# Exploring a nanobody interface with 6-carboxy-5,6,7,8-tetrahydropterin synthase

The target is bacterial 6-carboxy-5,6,7,8-tetrahydropterin synthase.

Target sequence: MYRLKTSATFDSAHFLAGYDGKCANIHGHCWRIEAEFSGEELEPVGQERGMLMDFSVIKKAVRSLADSFDHTFIFEEGSLRPATISALTDEGFSLTPVPFRPTAENFAKCFFDKFAAQGLPVTKVRVYETQDNCAEYEVD

Starting nanobody, numbered sequentially along the chain: EVQLVESGGGLVQAGGSLRLSCVASGITISNNNVAWYRQPPGNERDWVATIIADLLFYADSVKGRFTVSRDNAKNTLYLQMNSLEPEDTATYYCWDNKWLIWGQGTLVTVSS

Predicted structure:
């Protein structure tokens, strides 16, 4: 089995609503997405001959996804009062509501599903919230 | 001039459908994070749906009934609203996260 990996980073803020600990406060990470794409056969002909797929395709996909989540405040739907949302948007802050608790685990699954929906042969996504801590979603 | 202009609102009976449009001018929305919010009468704005990195996210209250989409050639964001309920009555706003701008809104009234 051949495997290709690539990564990109994004800086964003979040919080874990209702969590008993410091992560209940708004805070930021330099997140890193690491995605793995796999297959058993290389392209036999054409410009991609000898490749599983062109690295430019997966680099663009991973970087584009990271860029979309960069420099925004990510929060779970329902975790902020509407008045708070209005105040933050009136101040011109970028907000990104998501339908899940914004944990590294949920990001890994979300990003995996995005790459799969694009028709890419994604087999694993890791999301690092720090250099030492990551969550991983994979299928066989 | 940079602006977002919503249209397509109106009066509709419960169970009906409407399609809202948000046309951007002076900016391009094709790769931006864009969203729909709504403000029910007498209430604050509340999130409805978002397109981010071509991911489509929906508030629980509209999931399965509303579909958000974007036409890059027309520089337009859409909200297809089906199975409308009286609680969907609100002024609907589009939002662009890159330019940090709102549209003026379009009123949707759902009668029972």
């Amino acid at each position: 089995m051949y495997r290709l990996k690539t990564s990109a980073t994004f800086d964003s803020a979040h919080f874990l609503a209702g969590y008993d600990g410091k992560c209940a406060n708004i805070h930021g990470h330099c997140w890193r997405i690491e995605a793995e794409f796999s297959g058993e056969e290389l392209e036999p002909v054409g410009q991609e001959r000898g490749m599983l797929m062109d690295f430019s395709v997966i680099k663009k996909a991973v970087r584009s996804l990271a860029d979309s989540f960069d420099h925004t405040f990510i929060f779970e739907e329902g975790s902020l009062r509407p008045a708070t949302i209005s105040a933050l948007t009136d101040e011109g802050f970028s907000l990104t509501p998501v339908p899940f608790r914004p944990t590294a685990e949920n990001f890994a699954k979300c990003f995996f599903d995005k790459f799969a929906a694009q028709g890419l042969p994604v087999t694993k996504v890791r999301v690092y919230e720090t250099q030492d801590n990551c969550a991983e979603y994979e299928v066989d | 001039e940079v602006q977002l202009v919503e249209s397509g609102g109106g009066l509709v009976q419960a169970g009906g459908s409407l399609r809202l449009s948000c046309v951007a001018s002076g900016i391009t929305i094709s790769n931006n994070n864009v969203a729909w919010y709504r403000q029910p009468p007498g209430n604050e704005r509340d999130w409805v749906a978002t397109i981010i990195a071509d991911l489509l996210f929906y508030a629980d209250s509209v999931k399965g009934r509303f579909t958000v989409s974007r036409d890059n050639a027309k520089n337009t964001l859409y909200l297809q609203m089906n199975s409308l309920e009286p609680e969907d009555t609100a002024t609907y706003y589009c939002w662009d996260n890159k330019w940090l701008i709102w549209g003026q809104g379009t009123l949707v009234t759902v009668s029972s």

Every structure and outcome here is a computed prediction, and none has been measured.

## The CDR2 and CDR3 side chains

Is a candidate with F57V in the binder worth synthesizing for tighter binding?

Result: No, it is predicted to bind far worse. Phe57, in the binder's CDR2, rests against a hydrophobic patch formed by target Val98, Pro99, Phe100 and Cys110. Valine is also hydrophobic, but probably too short to cover that surface. The candidate has no reliable bound structure, so its new contacts are unknown.

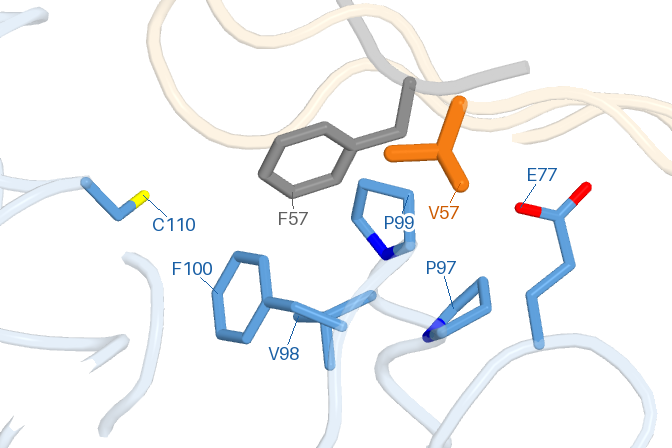
F57V, with the old side chain in gray, the new in orange, and target residues including Val98, Pro99, Phe100 and Cys110 in blue. The close-ups each come from a single predicted structure, whose polar contacts are dashed; the text follows the consensus of the predictions, so the two can differ.

What does W99K, in CDR3, do to affinity for the target?

Result: It reduces predicted affinity. Binder Trp99 has no consistent contact with the target, and with lysine there the binding position becomes uncertain. The contacts do not explain the loss, though the large ring may help support the loop's shape.

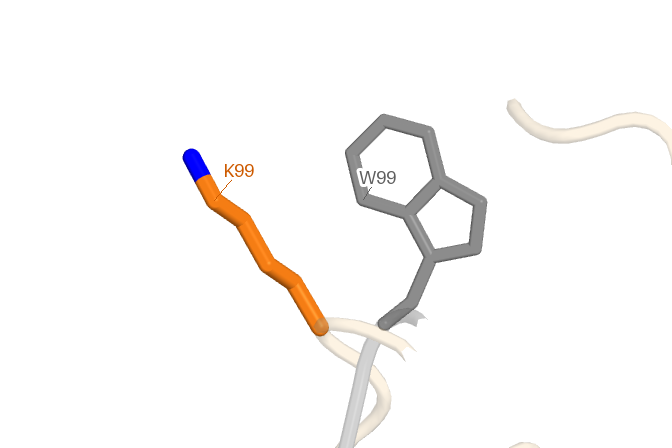
W99K overlaid on the earlier pose, with no target residue near enough to draw.

Do L55V and F57N together improve binding?

Result: No, they make predicted binding far worse. Binder Leu55, also in CDR2, lies against target Phe69 and Lys114. The pair shortens this side chain and replaces the ring at 57 with a polar amide, leaving no dependable placement on the target. Lost hydrophobic contact is a plausible cause, but this candidate cannot separate the two effects.

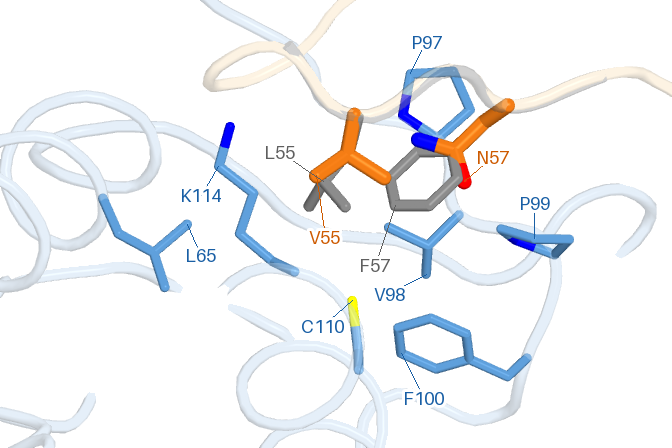
L55V and F57N overlaid on the earlier pose, near target Val98, Phe100, Cys110 and Lys114.

With N33S, D54N and F57Y, would the binder hold the target more firmly?

Result: No, it is expected to hold far less firmly. In the starting design, Asn33 of CDR1 hydrogen-bonds to the backbone of target Ser68, and Asp54 of CDR2 forms a salt bridge with target Lys114. The substitutions shorten the first, neutralize the second and add a hydroxyl to the ring at 57. No clear complex emerges, and any of the three could contribute.

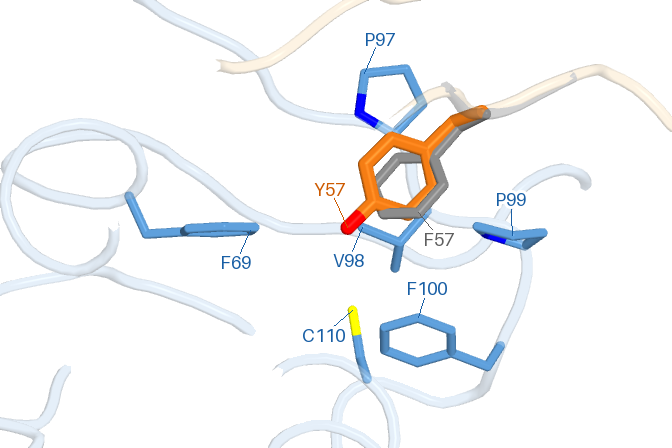
The F57Y substitution of this candidate overlaid on the earlier pose, near target Phe69, Val98, Phe100 and Cys110.

Does F57Y alone damage the interface?

Result: Yes, predicted binding suffers greatly. One added hydroxyl is enough to leave the binder without a convincing fit. The target patch around binder Phe57 may lack room for that group, or a hydrogen-bond partner to offset the cost of burying it. This also means the previous candidate says little about N33S or D54N.

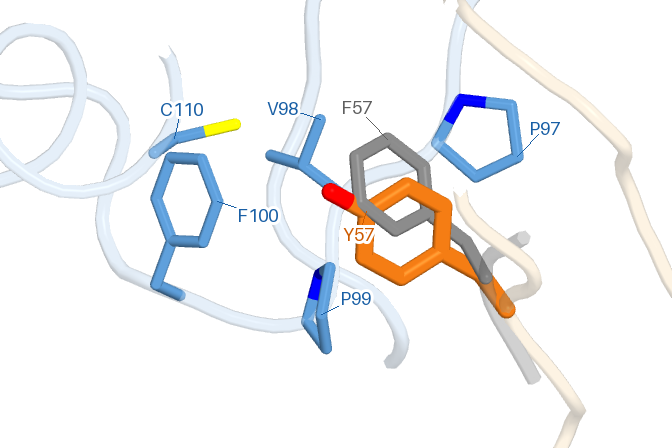
F57Y beside target Pro97, Val98, Pro99, Phe100 and Cys110.

Is F57N worth making on its own?

Result: No, it is expected to bind far worse. Asparagine is small and polar, so it is probably a poor replacement for a ring against target Val98, Pro99, Phe100 and Cys110. Its own contacts cannot be assigned. The large loss seen earlier with F57N does not require L55V.

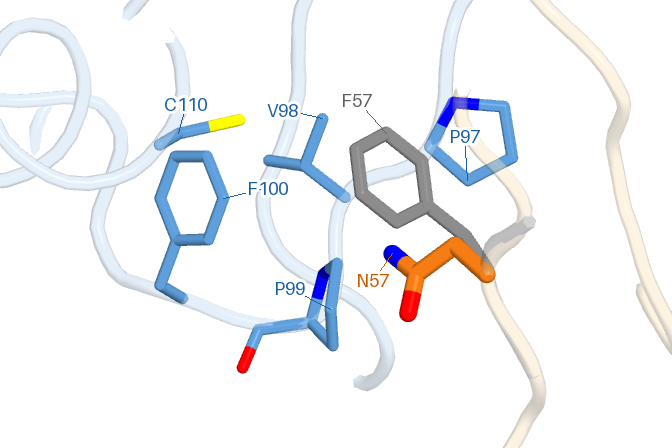
F57N overlaid on the earlier pose, near target Pro97 through Phe100 and Cys110.

What happens to affinity with I52W, F57W and A59W, all in CDR2?

Result: Predicted affinity falls sharply. Binder Ile52 sits against target Ser68, Phe69 and Thr96, Phe57 covers its hydrophobic patch, and Ala59 just grazes target Glu77. With three tryptophans, the bound arrangement is unresolved. Crowding is a reasonable inference, although it cannot be traced to one position.

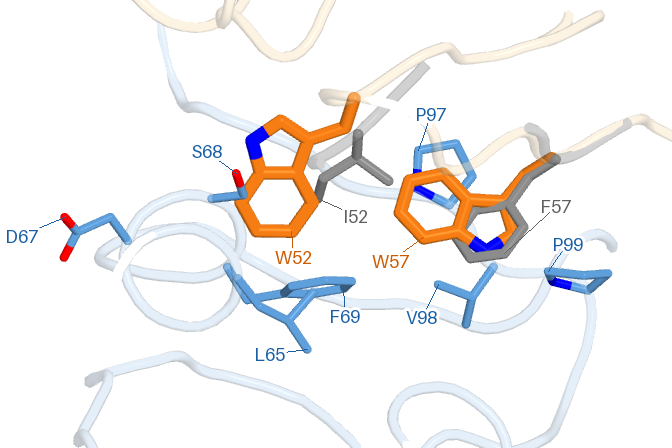
I52W and F57W overlaid on the earlier pose, near target Ser68, Phe69 and Pro97 through Pro99.

Does combining I52V with F57K improve binding?

Result: No, modelled binding is far worse, with no trustworthy docked position. Valine trims one carbon from the side chain facing target Phe69 and Thr96, while lysine brings a charge to the nonpolar patch. The earlier single substitutions cast suspicion on position 57, but neither change is isolated here. The starting sequence remains the best design so far.

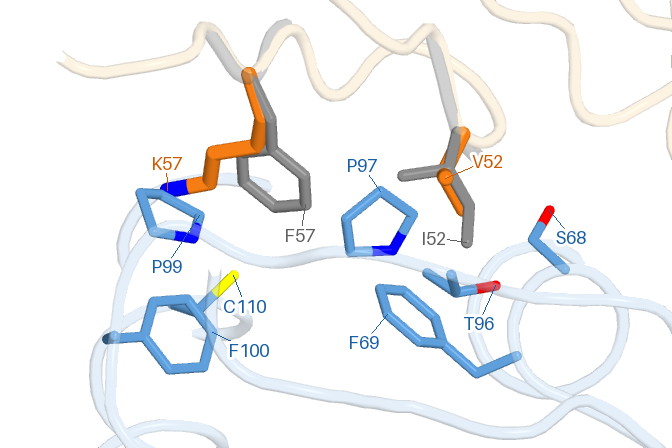
I52V and F57K overlaid on the earlier pose, near target Phe69, Thr96, Phe100 and Cys110.

## Along the target strand from Ser94 to Pro97

Would T50Y and A59P in CDR2, with W95Y in CDR3, give the binder a firmer hold?

Result: Yes, the predicted hold is firmer, and all three carry forward in the best design so far. Binder Thr50 only brushes target Pro97, whereas Tyr50 lies against it and hydrogen-bonds to the backbone of target Leu95. Binder Pro59 makes fuller contact with target Glu77 than alanine does. Binder Tyr95 gives up tryptophan's contact with target Thr89 and only skims target Phe93 and Ser94.

Among the shifts elsewhere, binder Arg45 gains a hydrogen bond to target Thr89, while binder Phe57 and Leu100 lose touch with target Phe100 and Gly92, respectively. Aromatic rings often sit well on proline, which makes Tyr50 a plausible contributor, but the gain belongs to the set.

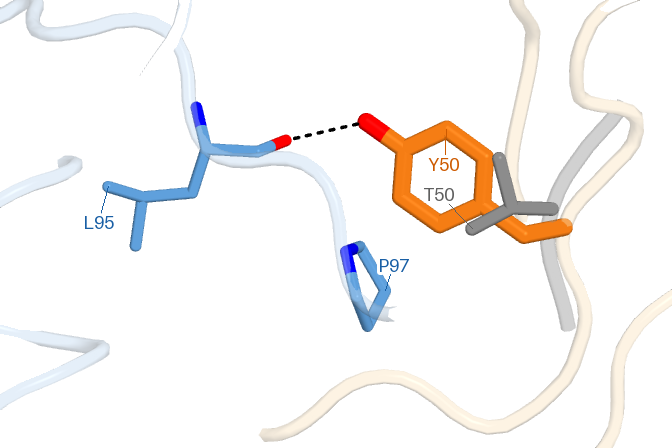
T50Y beside target Leu95 and Pro97.

Is a candidate that adds N32D and Y50F worth synthesizing?

Result: Yes, it is predicted to bind better and becomes the best design so far. Binder Phe50 keeps the ring on target Pro97 but loses the hydrogen bond to target Leu95, which suggests that bond is dispensable. Position 32, in CDR1, makes no lasting target contact as either asparagine or aspartate. The contacts do not explain the gain or show which substitution supplies it.

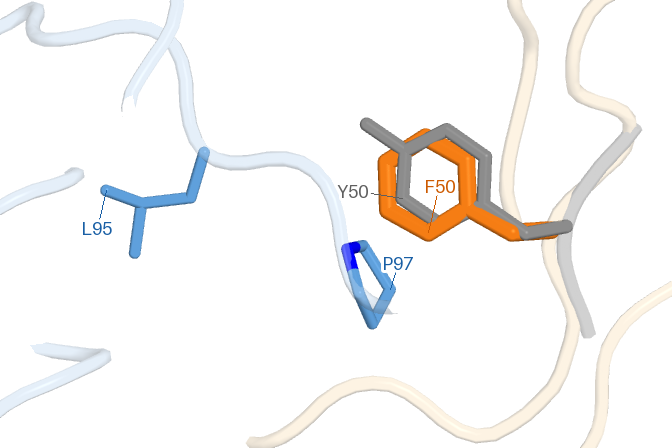
Y50F beside target Leu95 and Pro97.

What does N97F, in CDR3, do to affinity?

Result: It lowers computed affinity and is not kept. Binder Asn97 hydrogen-bonds to target Ser94 and to the backbone of target Leu95. A phenylalanine side chain can form neither bond, and the binder settles in a different orientation, with the new ring against target Glu77 and Pro97. The amide probably helps align the binder along the strand.

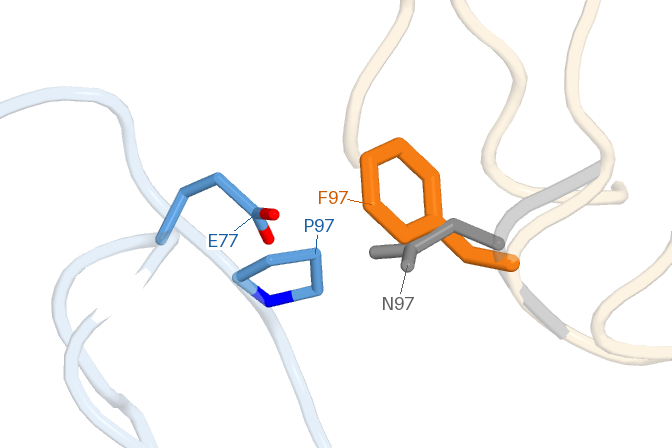
N97F near target Glu77 and Pro97, with the old binder overlaid on the new pose.

## Around target Phe69 and the neighbouring strand

Does I52P improve binding to the target?

Result: Yes, predicted binding improves, and Pro52 joins the best design so far. At this stage binder Ile52 touches target Phe69, Thr96 and Pro97, and proline keeps only Phe69. Its neighbours gain, however: binder Phe50 reaches target Thr96, and binder Leu55 meets target Phe69 and Cys110. The compact, rigid proline may shape CDR2 so that they fit more closely. A residue can thus lose contacts while the interface improves.

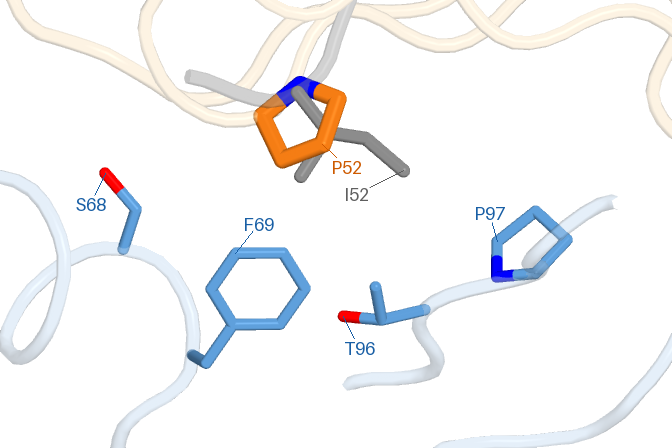
I52P beside target Ser68, Phe69, Thr96 and Pro97.

Would the binder grip more firmly with N33L and N97L?

Result: No, the modelled grip is far weaker, and neither is kept. Binder Asn33 hydrogen-bonds to the backbone of target Ser68, and binder Asn97 to target Ser94 and Leu95. Leucine is roughly similar in size but has no side-chain donor or acceptor, and the candidate cannot be placed with confidence. Losing these polar anchors probably matters, though the share of each is unknown.

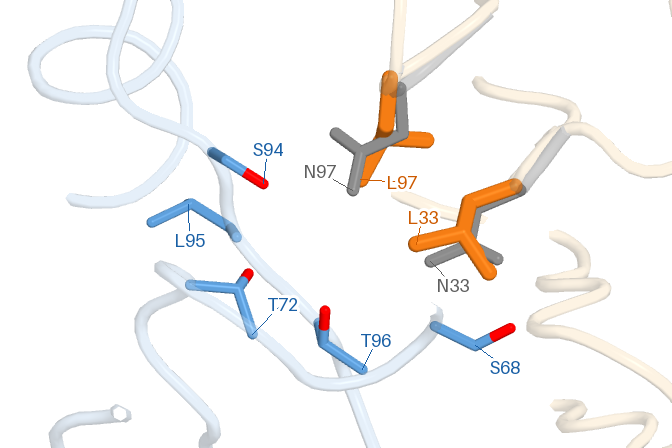
N33L and N97L overlaid on the earlier pose, near target Ser68, Thr72, Ser94, Leu95 and Thr96.

Does F50T, which restores the starting residue, damage the interface?

Result: Yes, binding is predicted to suffer, so Phe50 stays. Its ring spans target Thr96 and Pro97, whereas threonine reaches only Pro97. Binder Asn33 and Pro52 pick up contacts with target Thr96, and binder Tyr37 with target Thr89, but binder Asp60 and Leu100 lose packing against target Glu77 and Gly92. This single substitution shows that position 50 matters in its own right, probably because a ring covers more of the strand.

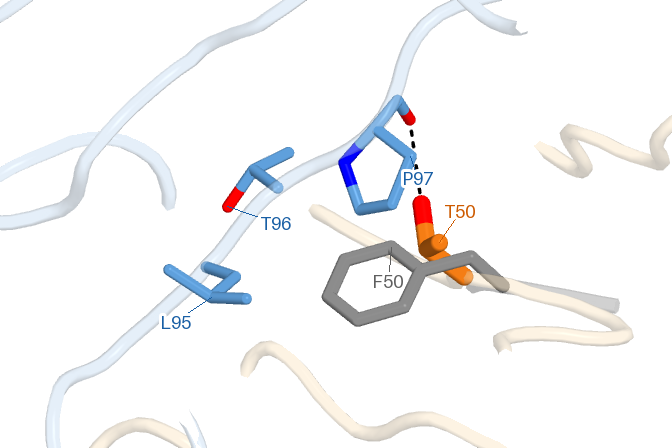
F50T beside target Leu95, Thr96 and Pro97.

## The patch at target Phe100 and Cys110

Is F57S worth synthesizing in the best design so far?

Result: No, it is predicted to bind far worse. Binder Ser57 hydrogen-bonds to target Glu77, as does the backbone of binder Tyr58, but the ring's contacts with target Val98, Pro99, Phe100 and Cys110 are gone. Binder Leu55 also parts from target Phe69 and Lys114. The new polar bonds apparently cannot repay the lost hydrophobic packing.

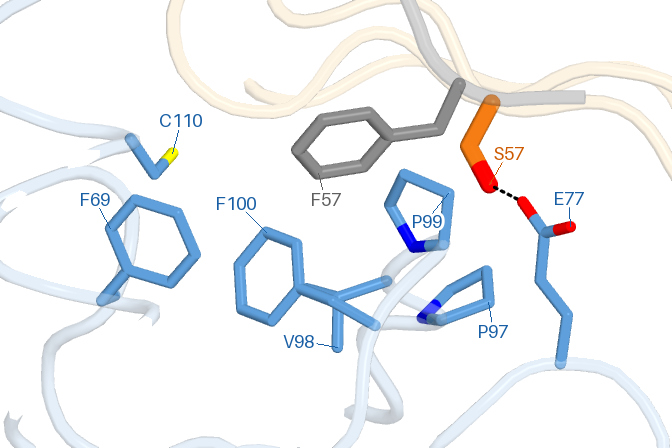
F57S with target Phe69, Glu77, Pro97 through Phe100 and Cys110.

## The whole interface

The best design overall is the I52P candidate, which differs from the start by N32D, T50F, I52P, A59P and W95Y. It is predicted to bind far better than the starting nanobody, and its interface is modelled with confidence.

Final sequence: EVQLVESGGGLVQAGGSLRLSCVASGITISNDNVAWYRQPPGNERDWVAFIPADLLFYPDSVKGRFTVSRDNAKNTLYLQMNSLEPEDTATYYCYDNKWLIWGQGTLVTVSS

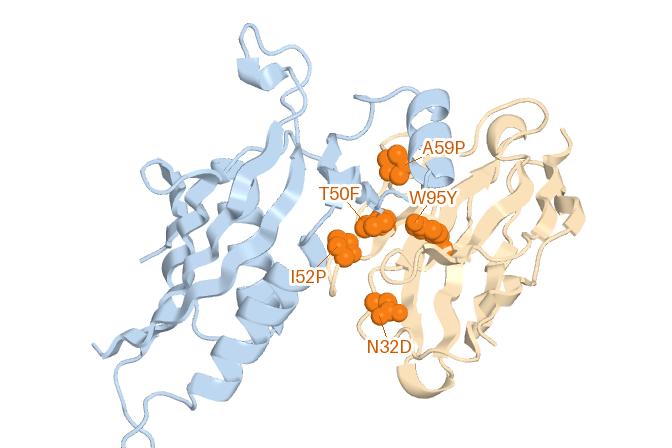
The final complex, with the target in pale blue, the binder in pale orange and the side chains that differ from the start as orange spheres.

So what does this target want from a binder? The predictions favor a closely fitted, hydrophobic CDR2. Phe57 covers target Val98, Pro99, Phe100 and Cys110, and Phe50 lies over target Thr96 and Pro97. A compact Pro52 and the nearby Leu55 meet target Phe69.

Around that core, they favor small hydrogen-bonding side chains, with binder Asn33 facing target Ser68 and binder Asn97 facing target Ser94 and Leu95. The framework adds contacts through Glu44, Arg45, Trp47 and Trp102, though no candidate tests them. Binder Asp32, Pro59 and Tyr95 arrive only in combinations, so their individual value is unknown.

Above all, the predictions favor leaving binder Phe57 alone, since even tyrosine fares far worse. They also argue against threonine at 50, hydrophobic replacements for Asn97, and lysine in place of Trp99, even though that tryptophan makes no steady contact with the target.